User: The target is a bacterial PBP domain-containing protein: MKAKLLFLSVLFLCIKADMSAQVAVIVNKSVPVGSINKAKLLDIYSISEKKWDNGQKIVVFDLKTEDSAKEKFYRYIGKSNAELKKTWMRVQLTGAGSAPQALYSDDEIVSRVASTPGAIGFVELKNVNGSVRVVAKIE

The starting minibinder is: SRKKKFKKYYKKLKSLINIAKDFIELIENSPEDIKVSKKEQKKYLKILKKLLKESKKFLKFVEKNGEEALEILELFVERAKQILTEIYKVAA

Backbone model:
């Protein structure tokens, strides 16, 4: 009995270590920045910042499906998805901007970021390929 | 031009449909983030669901009739926007 309980405790710790998968923030190769901090990401995803420093329009992609990468991303930037959805409703209704376009998979996000000048999105790091640039990694 | 104006309002109608969907989802999945009582949330949910249903039917009508529907498309979009804005101001 005690040996089985100890084994289950060790197995639980191993499972927790496996949950360390990283989220990558990716941009189109045309985007003129090398890295983006938390505050900048919040401004971009709140649609408060609409252009890159070179004047290029920021095209923001979101993930439609619920998963741990989406939850981790929004926790990192410090706003719940519900709070951001309210902001996106307001910017659309007031004419101040456009909401992020929601895509259905990491592969779709990578493809759309690669083909869209000025684009930004987030995916699991393991799904990144050489067609896009990584500007932030989120533990 | 009439064609350019039609494309603009057609895109606005699609955007308003997505806003209605997102608002319904917000109320159903995150009611604690809605500023009004549960009773009022039920009322707005009914309005939003009816607006969504009517907007989807109207989108099909617009797609079938094209630019000939421009004037009624403009009226529908402006009214739908007004309804969503009023609910947003109170509830979101």
């Amino acid at each position: 009995m005690k040996a089985k309980l100890l084994f289950l405790s060790v197995l639980f710790l191993c499972i927790k270590a496996d949950m360390s998968a990283q989220v990558a923030v990716i941009v189109n190769k045309s985007v003129p920045v090398g890295s983006i901090n938390k505050a900048k990401l919040l401004d971009i995803y709140s649609i408060s910042e609409k252009k890159w420093d070179n004047g290029q329009k920021i095209v923001v992609f979101d993930l439609k499906t619920e998963d741990s990468a989406k939850e981790k991303f929004y926790r990192y930037i410090g706003k719940s998805n519900a709070e951001l959805k309210k902001t996106w409703m307001r910017v659309q209704l007031t004419g101040a901007g456009s909401a992020p376009q929601a895509l259905y998979s990491d592969d779709e996000i990578v493809s759309r970021v690669a083909s869209t000048p000025g684009a930004i999105g987030f995916v699991e790091l393991k799904n990144v390929n050489g067609s896009v640039r990584v500007v932030a990694k989120i533990e | 031009s009439r064609k350019k104006k039609f494309k603009k309002y057609y895109k606005k109608l699609k955007s308003l449909i997505n806003i209605a969907k997102d608002f319904i989802e917000l109320i159903e999945n995150s009611p604690e983030d809605i500023k009004v009582s549960k009773k009022e949330q039920k009322k707005y949910l009914k309005i939003l669901k009816k607006l969504l249903k009517e907007s989807k039917k109207f989108l099909k009508f617009v797609e079938k009739n094209g630019e000939e529907a421009l004037e009624i498309l403009e009226l529908f979009v402006e009214r739908a926007k007004q309804i969503l804005t009023e609910i947003y101001k109170v509830a979101a």

How does it sit?

Reply: The structures and binding effects here are presumably sensible estimates from structure prediction, rather than measurements. On binder helix 1, I19 rests against target Q92 and L93, F23 against M89, and L26 against A82 and K86. Binder S15 hydrogen-bonds to target Q92, and E25 forms salt bridges with target K64 and K85. On helix 3, Y88 lies across target K86, M89, R90 and L93, hydrogen-bonding to the K86 backbone. Binder loop residues D33 and A92 make backbone hydrogen bonds with that same lysine.

User: What do L84Y and Y88F do?

Reply: L84 grazes target L93, near the patch Y88 covers. The design ranks worse. Y84 adds no contact, while F88 keeps the packing but lacks the hydrogen-bonding hydroxyl, a plausible cost.

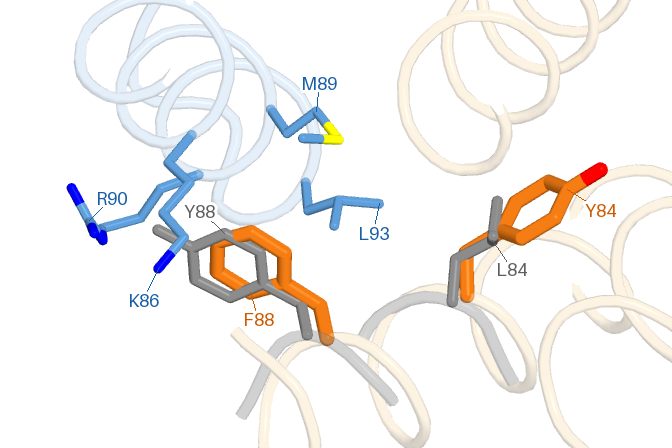
Y88F and L84Y by target K86, M89, R90 and L93, with old side chains gray, new ones orange and target residues blue. Only one of the repeated predictions is pictured each time, with dashes for its possible hydrogen bonds; the text goes by what most predictions agree on, which may be fewer bonds.

User: And L26Y with A92W?

Reply: Both old residues touch target K86, and L26 also meets A82. The modelled interface deteriorates. W92 reaches target M89 and binder K81 meets L93, but positions 33 and 92 lose their hydrogen bonds to K86, perhaps displaced by the added bulk.

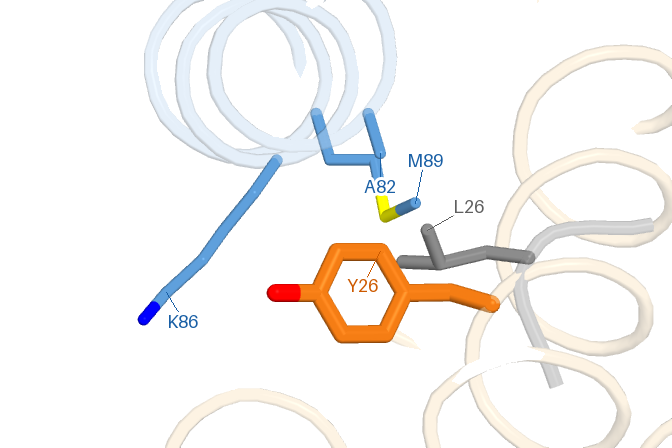
L26Y beside target A82, K86 and M89.

User: What about L26I and D33E?

Reply: L26 sits against target A82 and K86, and D33 hydrogen-bonds to K86. This design ranks better and becomes the incumbent. I26 keeps the packing. E33 keeps the bond, touches A82 and adds a salt bridge to K86, probably through its longer reach. Binder D22 also gains a salt bridge to target K85, and I19 meets M89. Neither mutation can take sole credit.

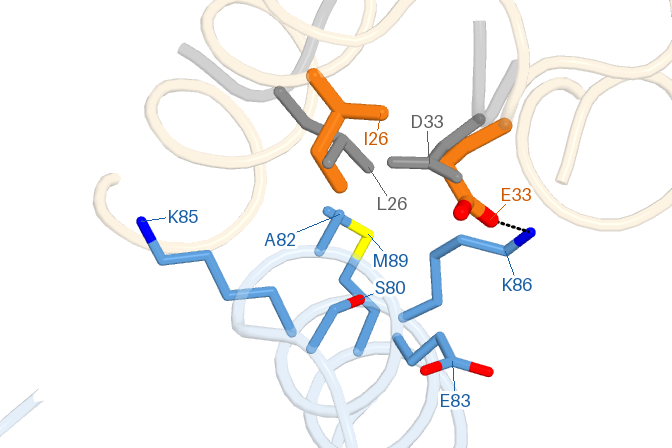
L26I and D33E near target A82, K85 and K86.

User: How do F23I, K81F and Y88K fare?

Reply: F23 contacts target M89, K81 on helix 3 contacts L93, and Y88 covers both. The design ranks far worse, with no reliable placement on the target. Removing two aromatic rings may undo the hydrophobic center of the interface.

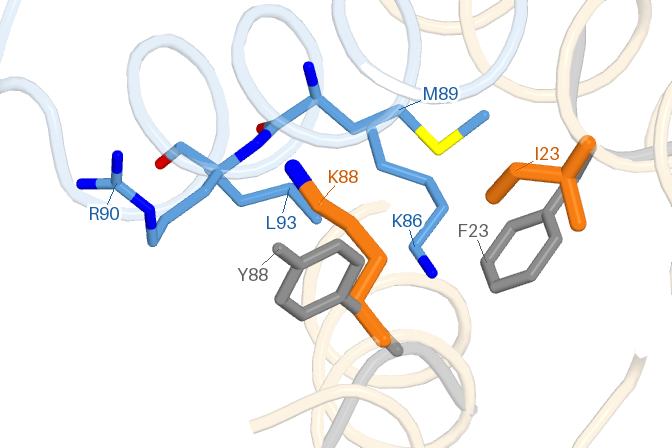
Y88K and F23I overlaid on the earlier pose, by target K86, M89, R90 and L93.

User: What happens with D22E, E25L and E33R?

Reply: On helix 1, D22 and E25 pair with target K85, while E33 in the loop pairs with K86. The modelled interface deteriorates sharply. E22 keeps its bridge, L25 loses contact, and R33 bridges to target E83 instead. Losing two acids beside the target's lysines probably outweighs that new pair.

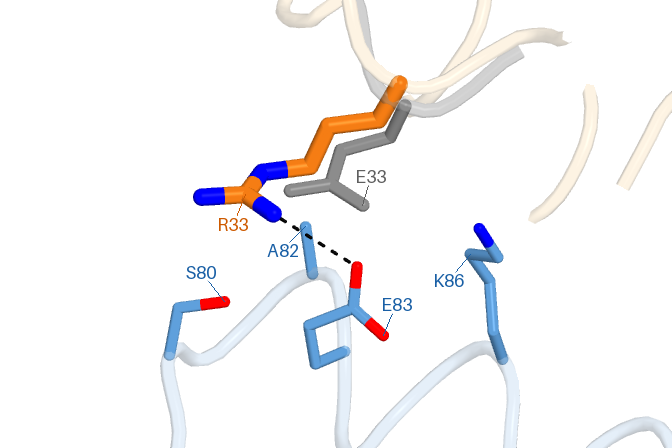
E33R beside target A82, E83 and K86.

User: And S15W, F23M and E33M?

Reply: S15 now only brushes target Q92, F23 meets M89, and E33 bridges to K86. The design ranks worse. W15 skims target Q92 and S98, and M23 still meets M89. M33 lies against target A82, E83 and K86, but its missing charge may matter more.

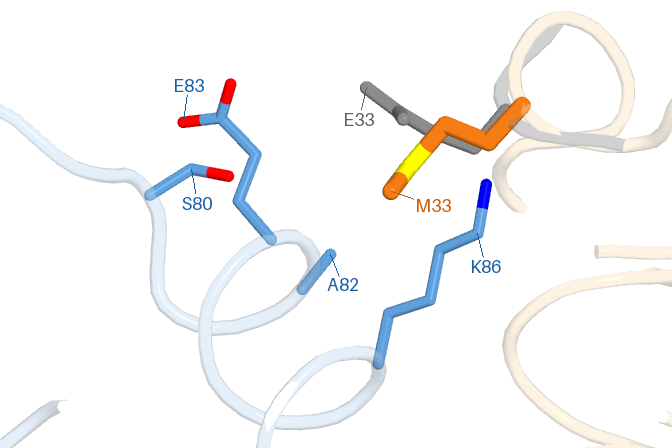
E33M among target A82, E83 and K86.

User: What of E25D, S30L and E33Q?

Reply: E25 and E33 pair with target K85 and K86, and loop residue S30 grazes A82. The modelled interface deteriorates. D25 and L30 make only glancing contact. Q33 preserves glutamate's packing and backbone bond, so the lost salt bridges are the likely cause.

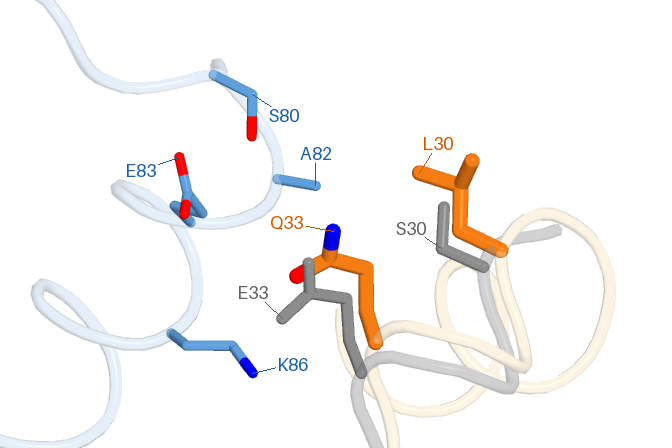
E33Q and S30L near target A82 and K86.

User: How about K8Y, S15A and S30D?

Reply: K8 on helix 1 has no lasting contact, while S15 and S30 brush target Q92 and A82. The modelled interface improves, and the incumbent now carries these mutations alongside I26 and E33. Their contacts are unchanged and do not explain the gain. Alanine may steady the helix, and aspartate may suit the target's nearby lysines.

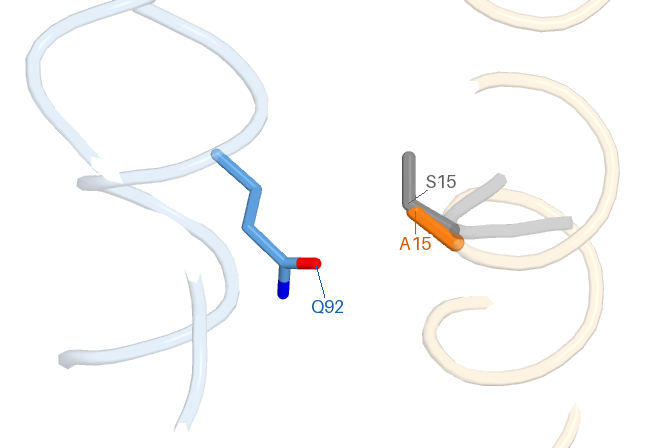
S15A beside target Q92.

User: What do I19L and F23D do?

Reply: I19 covers target M89, Q92 and L93, and F23 shares M89. The design ranks far worse, and its pose is uncertain. A charge against methionine is plausibly costly, though leucine's different shape could contribute.

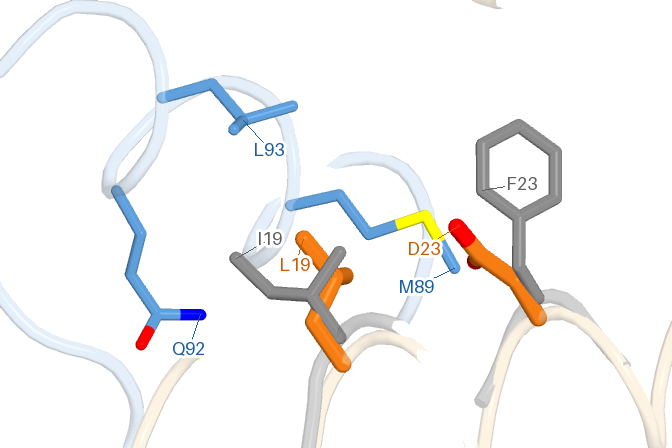
I19L and F23D overlaid on the earlier pose, by target M89, Q92 and L93.

User: And K5E with K81R?

Reply: K5 on helix 1 has no stable partner on the target, and K81 leans on target L93. The ranking is essentially unchanged, so the incumbent stays. E5 remains unengaged and R81 only skims L93, suggesting that this contact has some latitude.

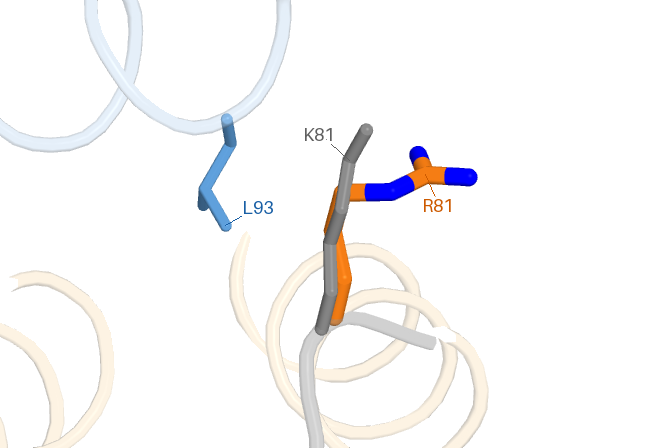
K81R beside target L93.

User: What about D22E and A92S?

Reply: D22 bridges to target K85, and the binder's terminal A92 hydrogen-bonds to K86. The design ranks worse. E22 retains the bridge, but S92 loses the bond and I26 slips off target A82, losses that may account for the drop.

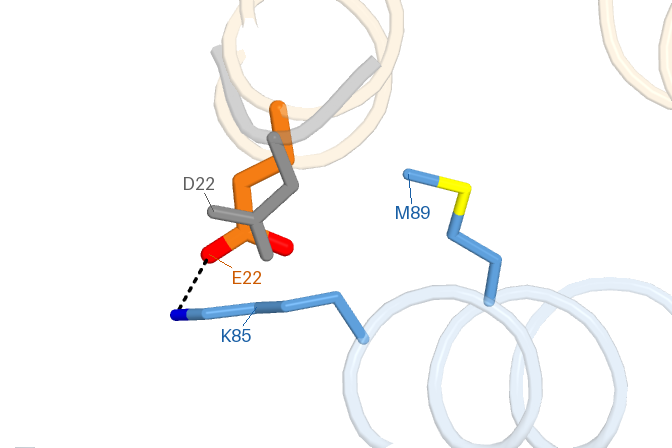
D22E near target K85 and M89.

User: How do E25D, R79E and V90K fare?

Reply: E25 now lies near the like-charged target E66, while R79 and V90 on helix 3 make no persistent contact. The modelled interface deteriorates greatly. D25 gains a salt bridge to target K85 and the others stay unengaged, so the contacts leave this unexplained.

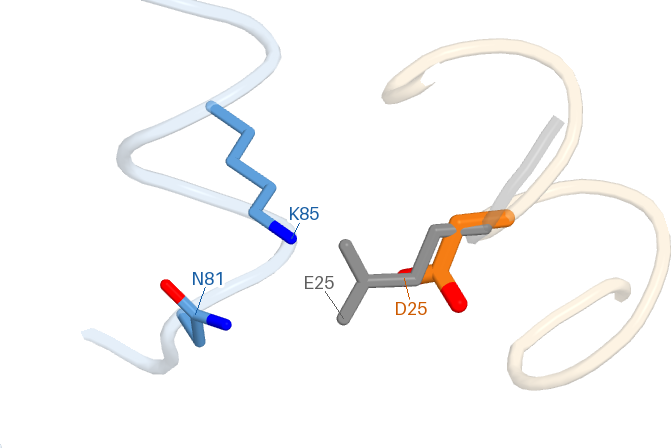
E25D beside target N81 and K85.

User: What do F23Y, I26A and K81E do?

Reply: F23, I26 and K81 rest on target M89, A82 and L93 respectively. The design ranks far worse and has no dependable pose. Shrinking one side chain while adding a hydroxyl and an acid beside nonpolar partners probably spoils the fit.

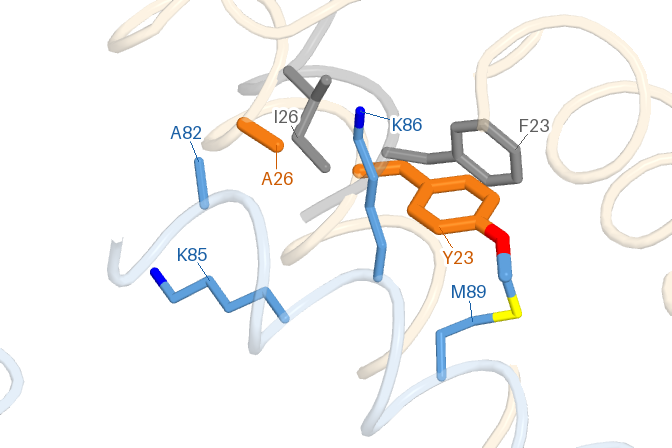
I26A and F23Y near target A82, K85, K86 and M89.

User: And A15G, L16V and E25L?

Reply: On helix 1, A15 and L16 brush target Q92 and L93, and E25 is near target E66. This design ranks worse, despite removing that like charge. G15 still brushes Q92, V16 loses contact, and L25 grazes target K85. Glycine and valine favor helices less than the residues they replace, which may be the reason.

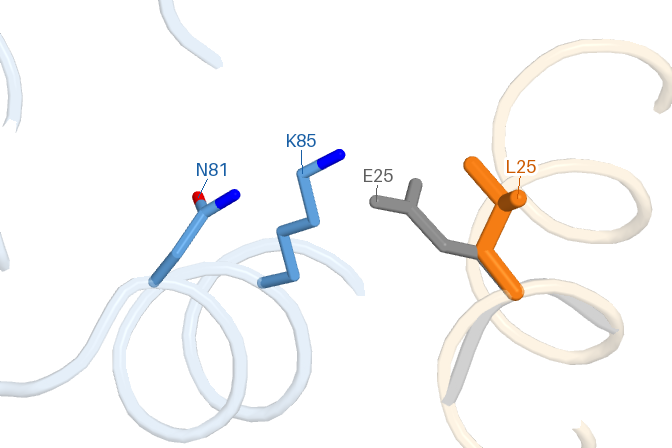
E25L beside target N81 and K85.

User: What happens with D22K and I26V?

Reply: D22 pairs with target K85, and I26 touches A82. The design ranks far worse, without a trustworthy placement. K22 probably repels K85, and the smaller valine may fall short of A82.

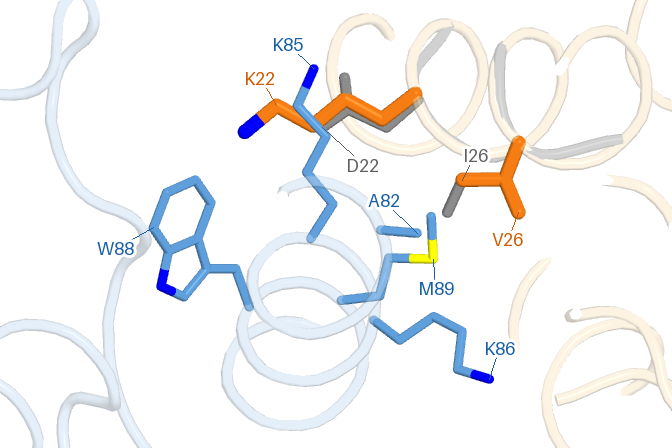
I26V and D22K overlaid on the earlier pose, by target A82, K85 and K86.

User: And I19L, D22Q and F23T?

Reply: I19 and F23 share target M89, and D22 bridges to K85. The modelled interface deteriorates severely, leaving no clear pose. Losing the charge and the aromatic ring together is a likely cause, though no mutation is isolated.

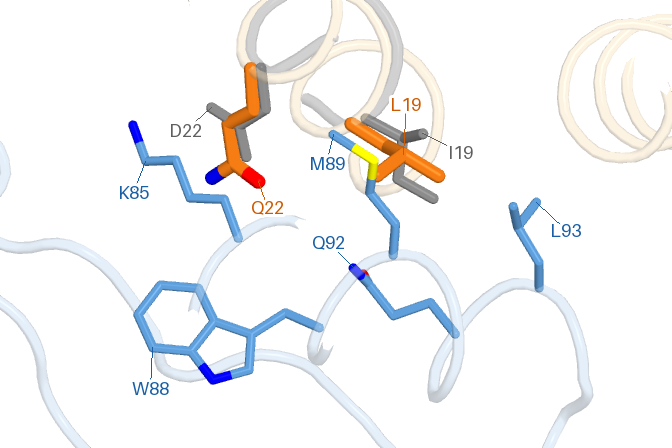
I19L and D22Q overlaid on the earlier pose, by target K85, M89, Q92 and L93.

User: Which design is best overall?

Reply: The one carrying K8Y, S15A, L26I, S30D and D33E ranks far better than the start and has a confidently predicted interface: SRKKKFKYYYKKLKALINIAKDFIEIIENDPEEIKVSKKEQKKYLKILKKLLKESKKFLKFVEKNGEEALEILELFVERAKQILTEIYKVAA

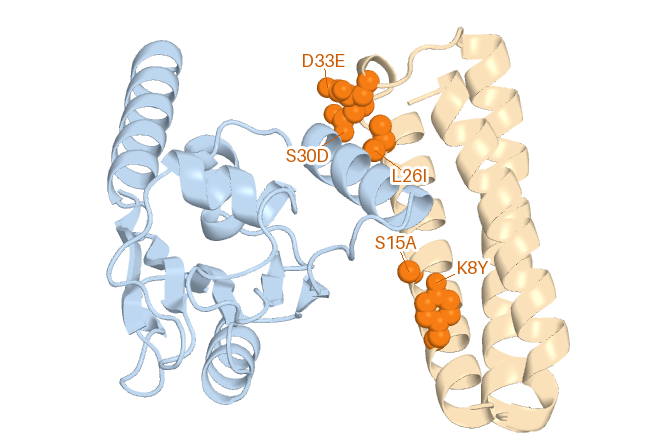
The final complex, with the target pale blue, the binder pale orange and side chains changed from the start as orange spheres.

User: What does this target want from a binder?

Reply: The predictions favor hydrophobic cover for target M89 and L93, supplied by binder I19, F23 and Y88, with the tyrosine also hydrogen-bonding to the K86 backbone. They favor a medium aliphatic residue such as I26 against target A82, the acids D22 and E33 facing target K85 and K86, and an intact backbone bond from binder A92 to K86. Designs that put polar residues at binder position 23, replace Y88, or remove the negative charge at 22 or 33 all rank worse, although each of those mutations comes with others.